# A nanobody at the surface of a truncated hemoglobin

The target was a bacterial group 1 truncated hemoglobin, a compact member of the heme-binding globin family. The site combined neighboring helices with adjacent loops and part of the chain's C-terminal stretch.

Target sequence: MQPAQIPSLYDRLGGVYSIATVVDNLVDRVMGDPRLNANPLVDEAHHRVPPAGFKYLVTEMVCWASGGPQKYTGKSMADSHAHLKITSKEWEAFLDDLQQTLDHFAVPTQEQAELKAIVNSTRSDIVTDPELGAGTSSTAASNPSWAGSNRI

Starting nanobody (VHH): EVQLVESGGGLVQPGGSLRLSCAASGFLSVGDSWIGWVRRAPGKGEELVARILALVGRTSYADSVKGRFTISADISKNTAYLQMNSLRVEDTAVYYCAKVPFDFGVGEGGFVYWGQGTLVTVSS

The two are predicted to dock like this:
């Protein structure tokens, strides 16, 4: 009989303390990455935002998305990144930092794929490059809109 | 080019069941995208009823449908599904499949990718 339950990604990663350790490394790579800091809006944010607060929010996000009990308490991905004008090249640099962090901790292949899926699920909220981050206008005439009254 | 194509809508009696499908194409993968079902009833606004991040197995449901609706996905077919059981007249709506924001609870705006919708009518 195939197992009826597989532990959540959160449990397989070892819970909040392990996730926080991975996030700590990732955020340090990101904040020090010259490819990202070449964007002056990103560079300004990296000088302004306290690293501890940034790591806390990213830890909450990953814990929640991986099935942990935590709640994400920060601004939406769109609201926190729209002013930065993140490009597809900057997104790829971020993904390279993520890959280096995952390799540093020897995160197994399956868990790496799942963590990358969490990160990639935010791309369309973050990247402003119209060719890669936005859909076609073929759905624009009847696009649903969201007023924030129905959270799930 | 990204497309989301819904199917499976129709007329059903209260208490009945329907299964909606959402076939995704282009560069959009249901495995690493939040795929959600949004319904629009006549004269009402949009309600996100369910969403899934399939590679992780993460799902969420609106209180109005918990226990009755189940979202799932088949990554190999790049398709998401909504199993709707114990249908009520109040579930009558056009159901859209969409790529939804990560945290879908803040800000306003249209969805970037979404389909043309499939009509579900629950009526005696």
């Amino acid at each position: 009989m195939q197992p009826a339950q597989i532990p959540s990604l959160y449990d397989r990663l070892g819970g909040v303390y392990s996730i926080a350790t991975v996030v700590d490394n990732l955020v340090d790579r990101v904040m020090g990455d010259p490819r990202l800091n070449a964007n002056p809006l990103v560079d300004e944010a990296h000088h302004r935002v306290p690293p501890a607060g940034f790591k806390y929010l990213v830890t909450e996000m990953v814990c929640w998305a991986s099935g942990g009990p935590q709640k994400y308490t920060g601004k939406s991905m769109a609201d926190s990144h729209a002013h930065l004008k993140i490009t597809s090249k900057e997104w790829e640099a971020f993904l390279d930092d993520l890959q280096q962090t995952l390799d540093h901790f020897a995160v197994p292949t399956q868990e790496q794929a799942e963590l990358k899926a969490i990160v990639n699920s935010t791309r369309s909220d973050i990247v402003t490059d119209p060719e890669l981050g936005a859909g076609t206008s073929s759905t624009a005439a009847s696009n649903p809109s969201w007023a924030g009254s129905n959270r799930i | 080019e990204v497309q989301l194509v819904e199917s499976g809508g129709g007329l059903v009696q209260p208490g009945g069941s329907l299964r909606l499908s959402c076939a995704a194409s282009g560069f959009l993968s249901v495995g690493d995208s939040w795929i959600g079902w949004v319904r629009r009833a006549p004269g009402k606004g949009e309600e996100l009823v369910a969403r899934i991040l399939a590679l992780v197995g993460r799902t969420s449901y609106a209180d109005s449908v918990k226990g009755r609706f189940t979202i799932s996905a088949d990554i190999s077919k790049n398709t998401a599904y909504l199993q709707m059981n114990s249908l009520r007249v109040e579930d009558t709506a056009v159901y859209y499949c969409a790529k939804v924001p990560f945290d879908f609870g803040v800000g306003e705006g249209g969805f970037v990718y979404w389909g043309q919708g499939t009509l579900v009518t629950v009526s005696s």

Structures and outcomes alike were computed, and none was confirmed by experiment. Each round mutated the incumbent, the best design up to that point. Residues are numbered sequentially along each chain, not by an antibody scheme, and CDR1, CDR2 and CDR3 are the binder's recognition loops.

## The helical face and the loops around it

The first round changed leucine 53 to histidine, and the prediction flagged a possible large loss of affinity. In CDR2, Leu53 had rested against the target's Ile118 and Ser121, whereas the mutant could not be placed reliably. A polar ring was probably a poor substitute for an aliphatic side chain beside an isoleucine. The starting design remained the incumbent.

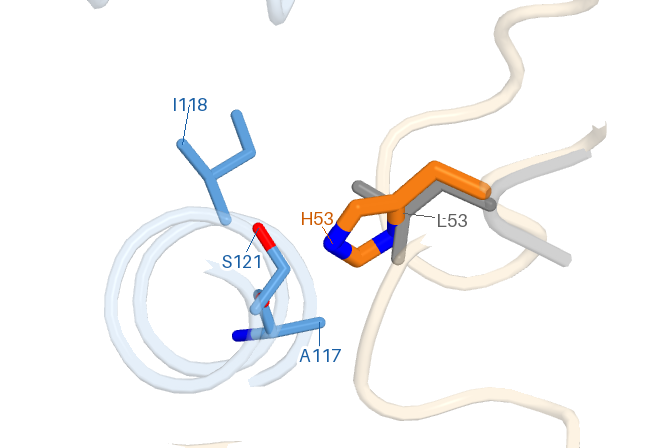
Leucine 53 to histidine, with the old side chain in gray, the new one in orange, and target residues Ala117, Ile118 and Ser121 in blue. Here and below, any dashes link polar atoms that lie close in one sampled model; the text goes by what most predictions agree on, which may be fewer bonds.

After glycine 105 was changed to aspartate, predicted affinity fell far below the incumbent's. This CDR3 glycine had only grazed the target's Trp146 and Arg151, yet the mutant had no dependable binding mode. The loop may have needed glycine's flexibility, or lacked room for a charged side chain.

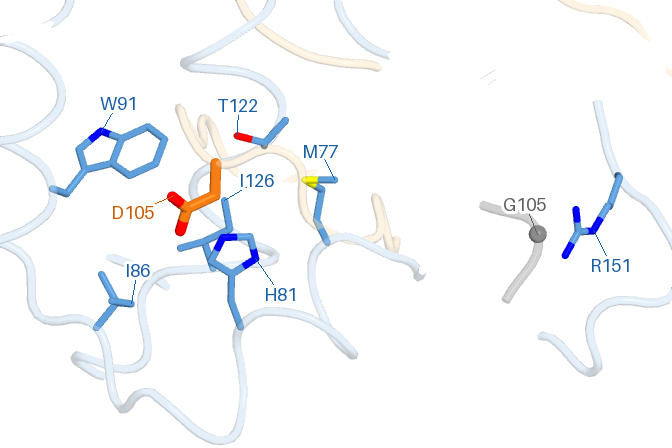
Glycine 105 to aspartate, with target residues including Met77, Thr122 and Arg151.

Changing arginine 51 to asparagine together with glutamate 108 to tryptophan seemed to hurt modelled binding. Arg51 of CDR2 had leaned on the target's Ile152, and Glu108 of CDR3 had brushed its Trp146. The mutant's placement was uncertain, and neither mutation could be blamed separately.

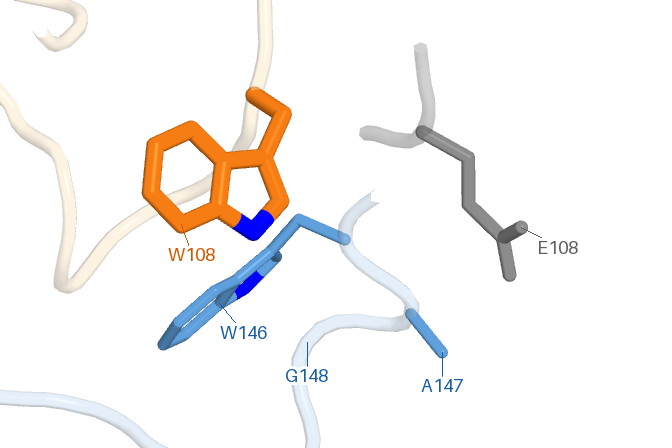
Glutamate 108 to tryptophan, with target residues Trp146, Ala147 and Gly148.

For phenylalanine 104 to arginine, the expectation was much weaker binding. The CDR3 ring had lain against the target's Trp146, and no convincing complex emerged with arginine. A long, flexible cation apparently suited this part of the loop poorly.

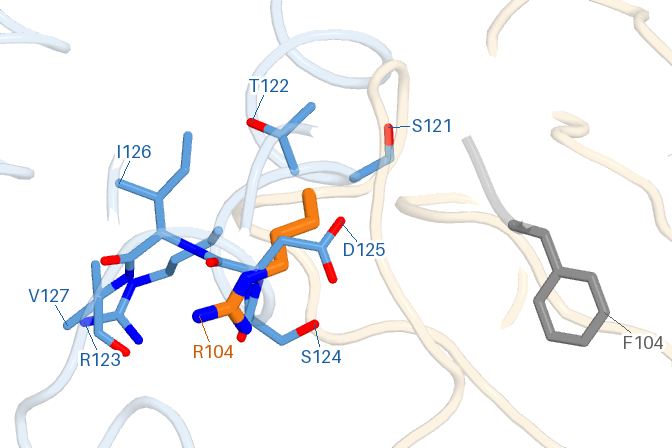
Phenylalanine 104 to arginine, beside the target segment from Ser121 to Val127.

Calculations indicated that aspartate 32 to histidine, paired with phenylalanine 102 to methionine, strongly disfavored complex formation. Asp32 of CDR1 had met the target's Ala117 and Asn120 and shared a backbone-to-backbone hydrogen bond with its Ser121. Phe102 of CDR3 had nestled among the target's Met61, Trp64, Ala65, Met77 and Thr122. Methionine might fill that largely nonpolar patch less well than a broad ring, but the mutant had no reliable pose and the two effects were inseparable.

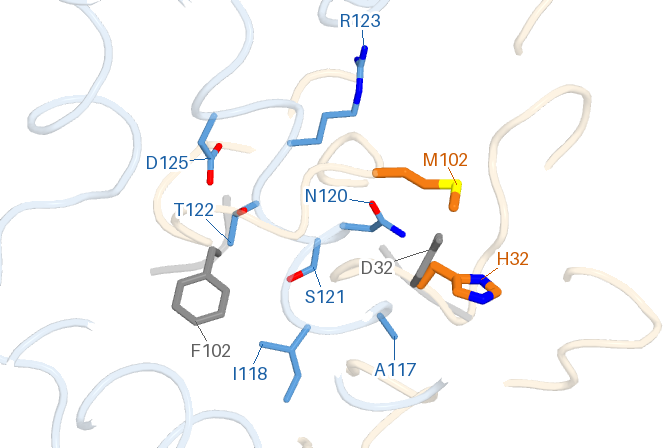
Phenylalanine 102 to methionine and aspartate 32 to histidine, with target residues including Ala117, Asn120, Ser121 and Thr122.

Glycine 109 to tryptophan was flagged for a possible loss of predicted affinity. The CDR3 glycine had skimmed the target's Trp146, while the new ring found no lasting partner. The binder shifted, its Glu46 leaving the target's Pro144 and its Tyr113 leaving the target's Ala134. The added bulk appeared to displace contacts without supplying its own.

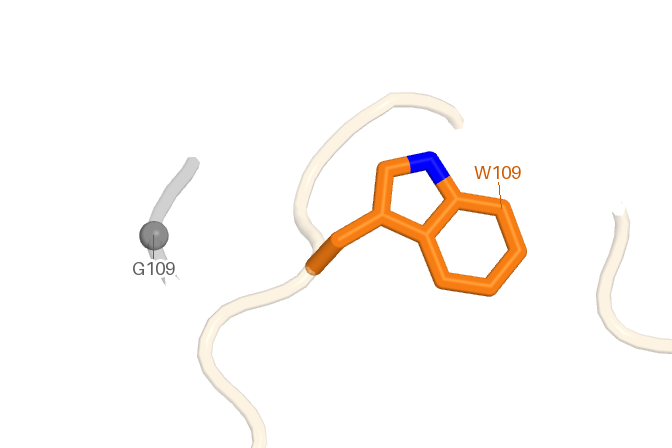
Glycine 109 to tryptophan, with no target residue near enough to be drawn.

With glycine 31 changed to methionine, computed affinity decreased sharply. Gly31 of CDR1 had made only glancing contact with the target's Ala117, and the mutant's position was poorly defined. A long side chain may have disturbed the loop next to the binder's Asp32. The starting design was still the incumbent.

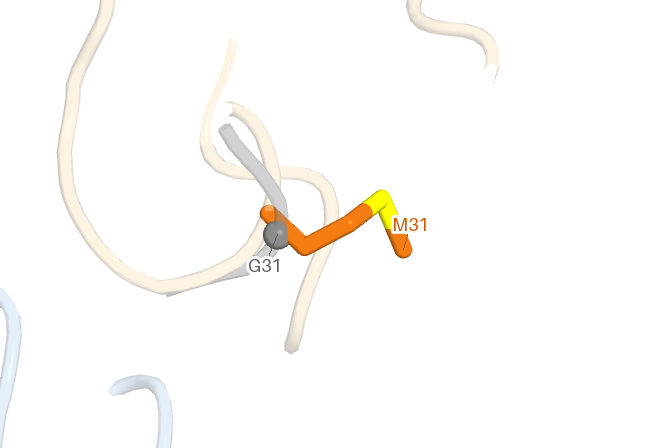
Glycine 31 to methionine, with no target residue within drawing distance.

## CDR3, CDR1 and the target's loops

Changing phenylalanine 104 to proline seemed to help predicted binding greatly, and this variant became the incumbent. Proline gave up the ring's contact with the target's Trp146 and only brushed its Arg151 and Ile152. The binder's Val38 now met that tryptophan, while its Tyr113 left the target's Ala134. These exchanges hardly explained so large a gain. Proline restricts the backbone and may have held CDR3 in a favorable shape, which arginine would not have done.

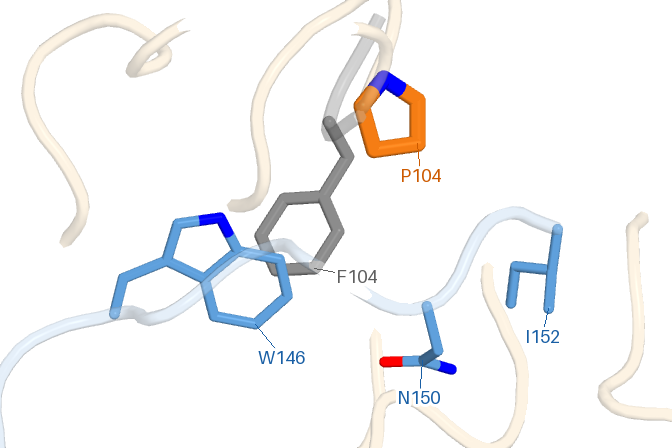
Phenylalanine 104 to proline, with target residues Trp146, Asn150 and Ile152.

Aspartate 32 to asparagine, combined with glutamate 108 to arginine, was expected to weaken binding greatly. The binder's Asp32 had still engaged the target's Ala117, Asn120 and Ser121, and its Glu108 had lightly touched the target's Ala78 and Asp79. No trustworthy pose remained. Both mutations made the binder more positive, but whether charge or local geometry mattered was unresolved, and neither was kept.

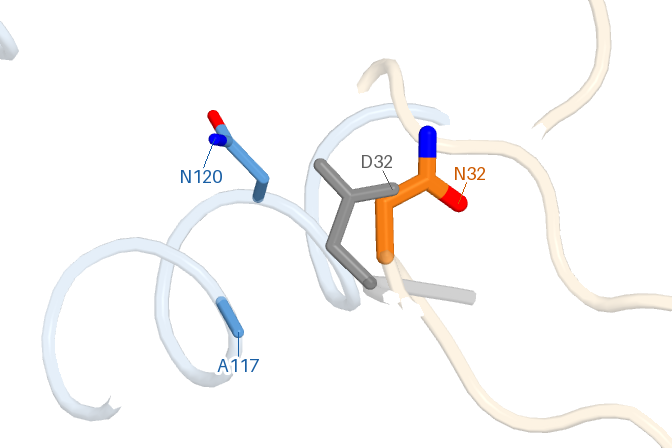
Aspartate 32 to asparagine, with target residues Ala117 and Asn120.

By calculation, phenylalanine 111 to leucine favored complex formation, and it was carried forward with Pro104. The CDR3 phenylalanine had rested on the target's Ser137, whereas leucine had no persistent contact. The pose shifted, bringing the binder's Arg58 to pack against the target's Trp64. The benefit was probably indirect, with the smaller residue letting the binder settle differently.

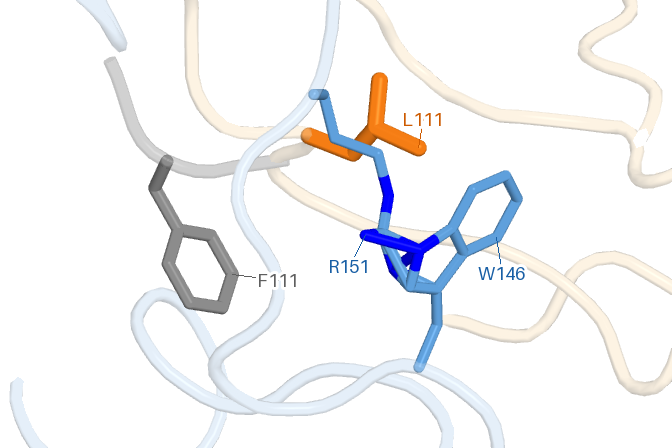
Phenylalanine 111 to leucine, with target residues Trp146 and Arg151.

The next round joined glycine 31 to alanine with glutamate 108 to isoleucine, and the prediction flagged a possible affinity gain. Like glycine, Ala31 only grazed the target's Ala117, and binder position 108 had no steady partner before or after. However, the binder moved: its Leu55 reached the target's Glu114, its Phe102 reached the target's Ser121, and its Asp103 hydrogen-bonded to the target backbone at Met77. Both mutations entered the incumbent, although neither could be credited alone.

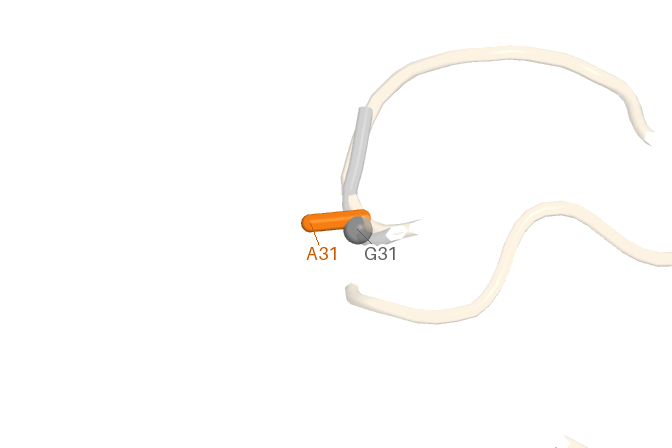
Glycine 31 to alanine, with no target residue close enough to appear.

Following valine 106 to glycine, predicted affinity was roughly maintained. The CDR3 valine's faint contact with the target's Ser76 disappeared and the pose shifted. The binder's Glu46, Arg51 and Pro104 gained contacts with the target's Ser145, Trp64 and Tyr72, respectively. Conversely, its Phe102 lost the target's Ser121, and its Asp103 lost the target's Ser76 and Met77. The exchanges apparently balanced, and valine stayed.

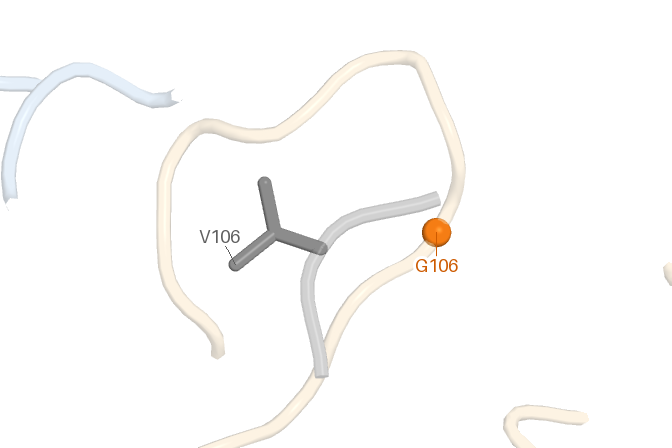
Valine 106 to glycine, with no target residue near enough to show.

## The base of CDR3, its middle and the CDR2 surface

Changing lysine 99 to tyrosine along with proline 101 to alanine seemed to hurt modelled binding severely. In CDR3, Lys99 had hydrogen-bonded to the target's Ser124, and Pro101 had just reached its Asp125. The mutant could not be positioned with confidence. Losing either lysine's hydrogen bond or proline's stiffness might have been responsible.

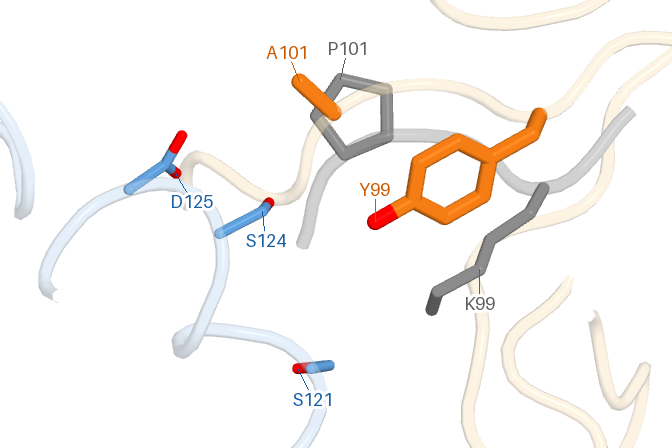
Lysine 99 to tyrosine and proline 101 to alanine, with target residues Ser121, Ser124 and Asp125.

Valine 112 to alanine was expected to leave binding about unchanged. Near the end of CDR3, valine had sat against the target's Thr139, while alanine merely brushed its Ser137 in a shifted pose. The lost packing appeared to be worth little, and the incumbent was retained.

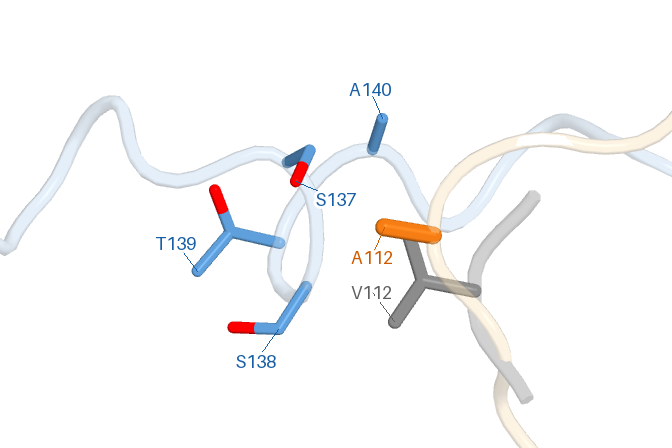
Valine 112 to alanine, beside the target segment from Ser137 to Ala140.

Calculations indicated that valine 56 to proline, with isoleucine 108 returned to glutamate, disfavored the complex. In CDR2, proline kept valine's contacts with the target's Glu114 and Ile118 and added its Leu9, while binder position 108 remained unengaged. As the binder shifted, its Leu48 gained the target's Trp146, Asn150 and Ile152, but its Arg58 and Phe102 lost packing with the target's Ala65 and Ser121, respectively. The helical contacts may have mattered more than the C-terminal ones. Neither mutation was isolated, and neither was kept.

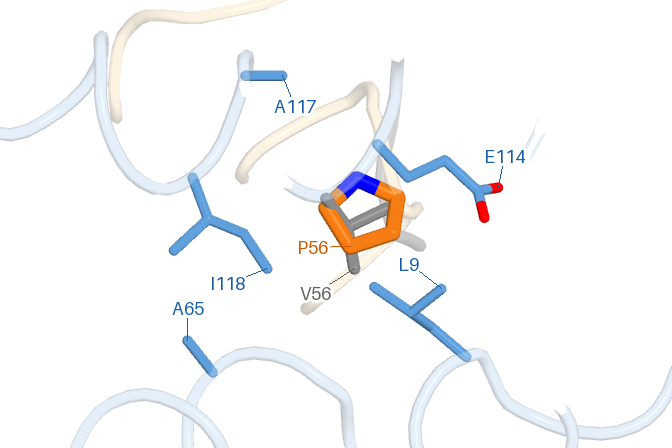
Valine 56 to proline, with target residues including Leu9, Glu114 and Ile118.

Valine 112 to isoleucine was flagged as possibly neutral for predicted affinity. The larger residue did not preserve valine's contact with the target's Thr139, and the binder's Arg58 stopped packing against the target's Ala65. As with alanine, the position appeared tolerant, and valine remained.

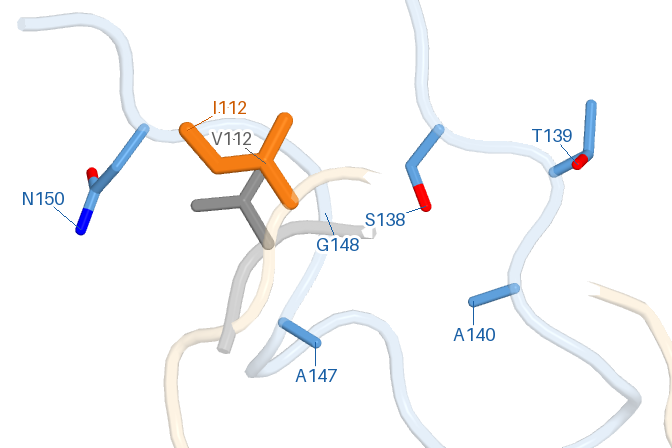
Valine 112 to isoleucine, with target residues including Ser138, Thr139 and Ala140.

After aspartate 103 was changed to tryptophan, computed affinity dropped steeply. The CDR3 aspartate had lain against the target's Ser76 and hydrogen-bonded to the backbone of its Met77, despite the like charge of the target's nearby Asp125. Tryptophan removed that repulsion but gave no credible pose. A compact hydrogen-bond acceptor probably suited this spot better than a bulky ring.

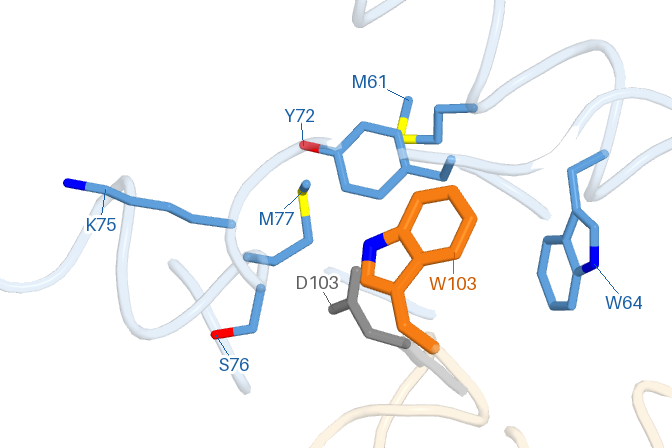
Aspartate 103 to tryptophan, with target residues including Trp64, Tyr72, Ser76 and Met77.

Arginine 58 to leucine, together with proline 101 to alanine, seemed to do great harm to predicted binding. Arg58 of CDR2 had hydrogen-bonded to the target backbone at Trp64 and Ala65 and rested on its Ala65 and Gly67, while the binder's Pro101 had grazed the target's Asp125. The mutant's placement was unreliable. Leucine's side chain cannot donate hydrogen bonds, but Ala101 had also accompanied the poor result with Tyr99, so the blame remained ambiguous.

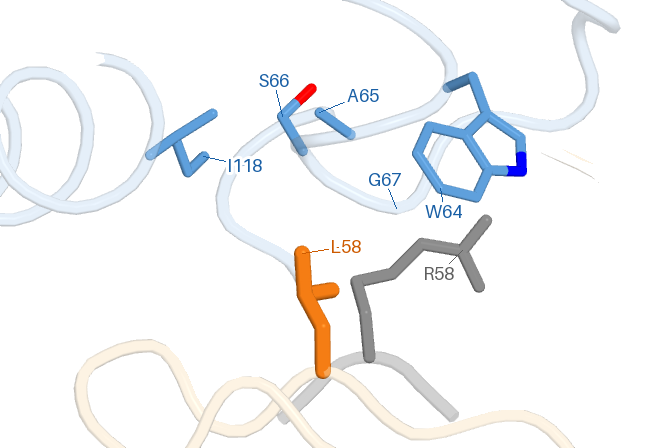
Arginine 58 to leucine, with target residues including Trp64, Ala65 and Gly67.

## The interface as a whole

The best design carried glycine 31 to alanine, phenylalanine 104 to proline, glutamate 108 to isoleucine and phenylalanine 111 to leucine. It was predicted to bind far better than the starting nanobody, and its interface was modelled with confidence.

Final sequence: EVQLVESGGGLVQPGGSLRLSCAASGFLSVADSWIGWVRRAPGKGEELVARILALVGRTSYADSVKGRFTISADISKNTAYLQMNSLRVEDTAVYYCAKVPFDPGVGIGGLVYWGQGTLVTVSS

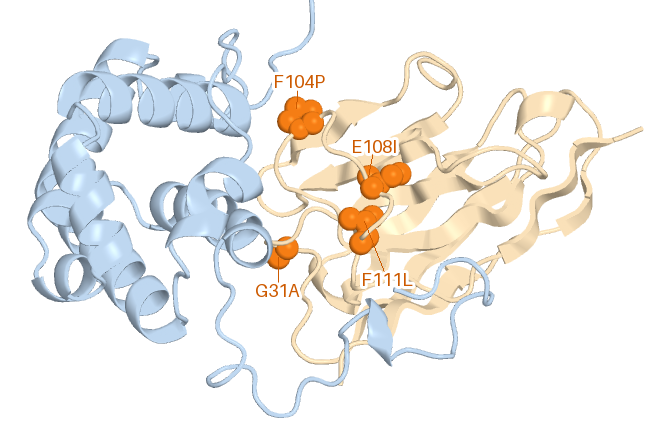
The whole final complex, with the target in pale blue, the binder in pale orange and the side chains that differ from the start as orange spheres.

The predictions favored nonpolar packing on the target's helices, bordered by hydrogen bonds. The binder's aliphatic Leu53, Leu55 and Val56 covered the target helix from Ala113 to Ser121, and its aromatic Phe102 occupied the patch around the target's Trp64 and Met77. The binder's Asp32, Arg58 and Asp103 bonded to the target backbone, while its Trp34 and Lys99 bonded to the target's Ser121 and Ser124. Of these binder residues, only Leu53 and Asp103 were mutated alone, so the case was clearest for an aliphatic side chain at 53 and a small acceptor at 103.

The predicted gains came from mutations whose new residues initially touched the target little or not at all. The models favored proline at binder position 104, which ultimately lay against the target's Trp64, leucine at 111, and Ala31 paired with Ile108, while position 112 accepted alanine, valine or isoleucine. They disfavored bulky replacements at 31, 103 and 109, histidine at 53, arginine at 104 and aspartate at 105, and gave reason for caution about replacing Asp32 or Pro101.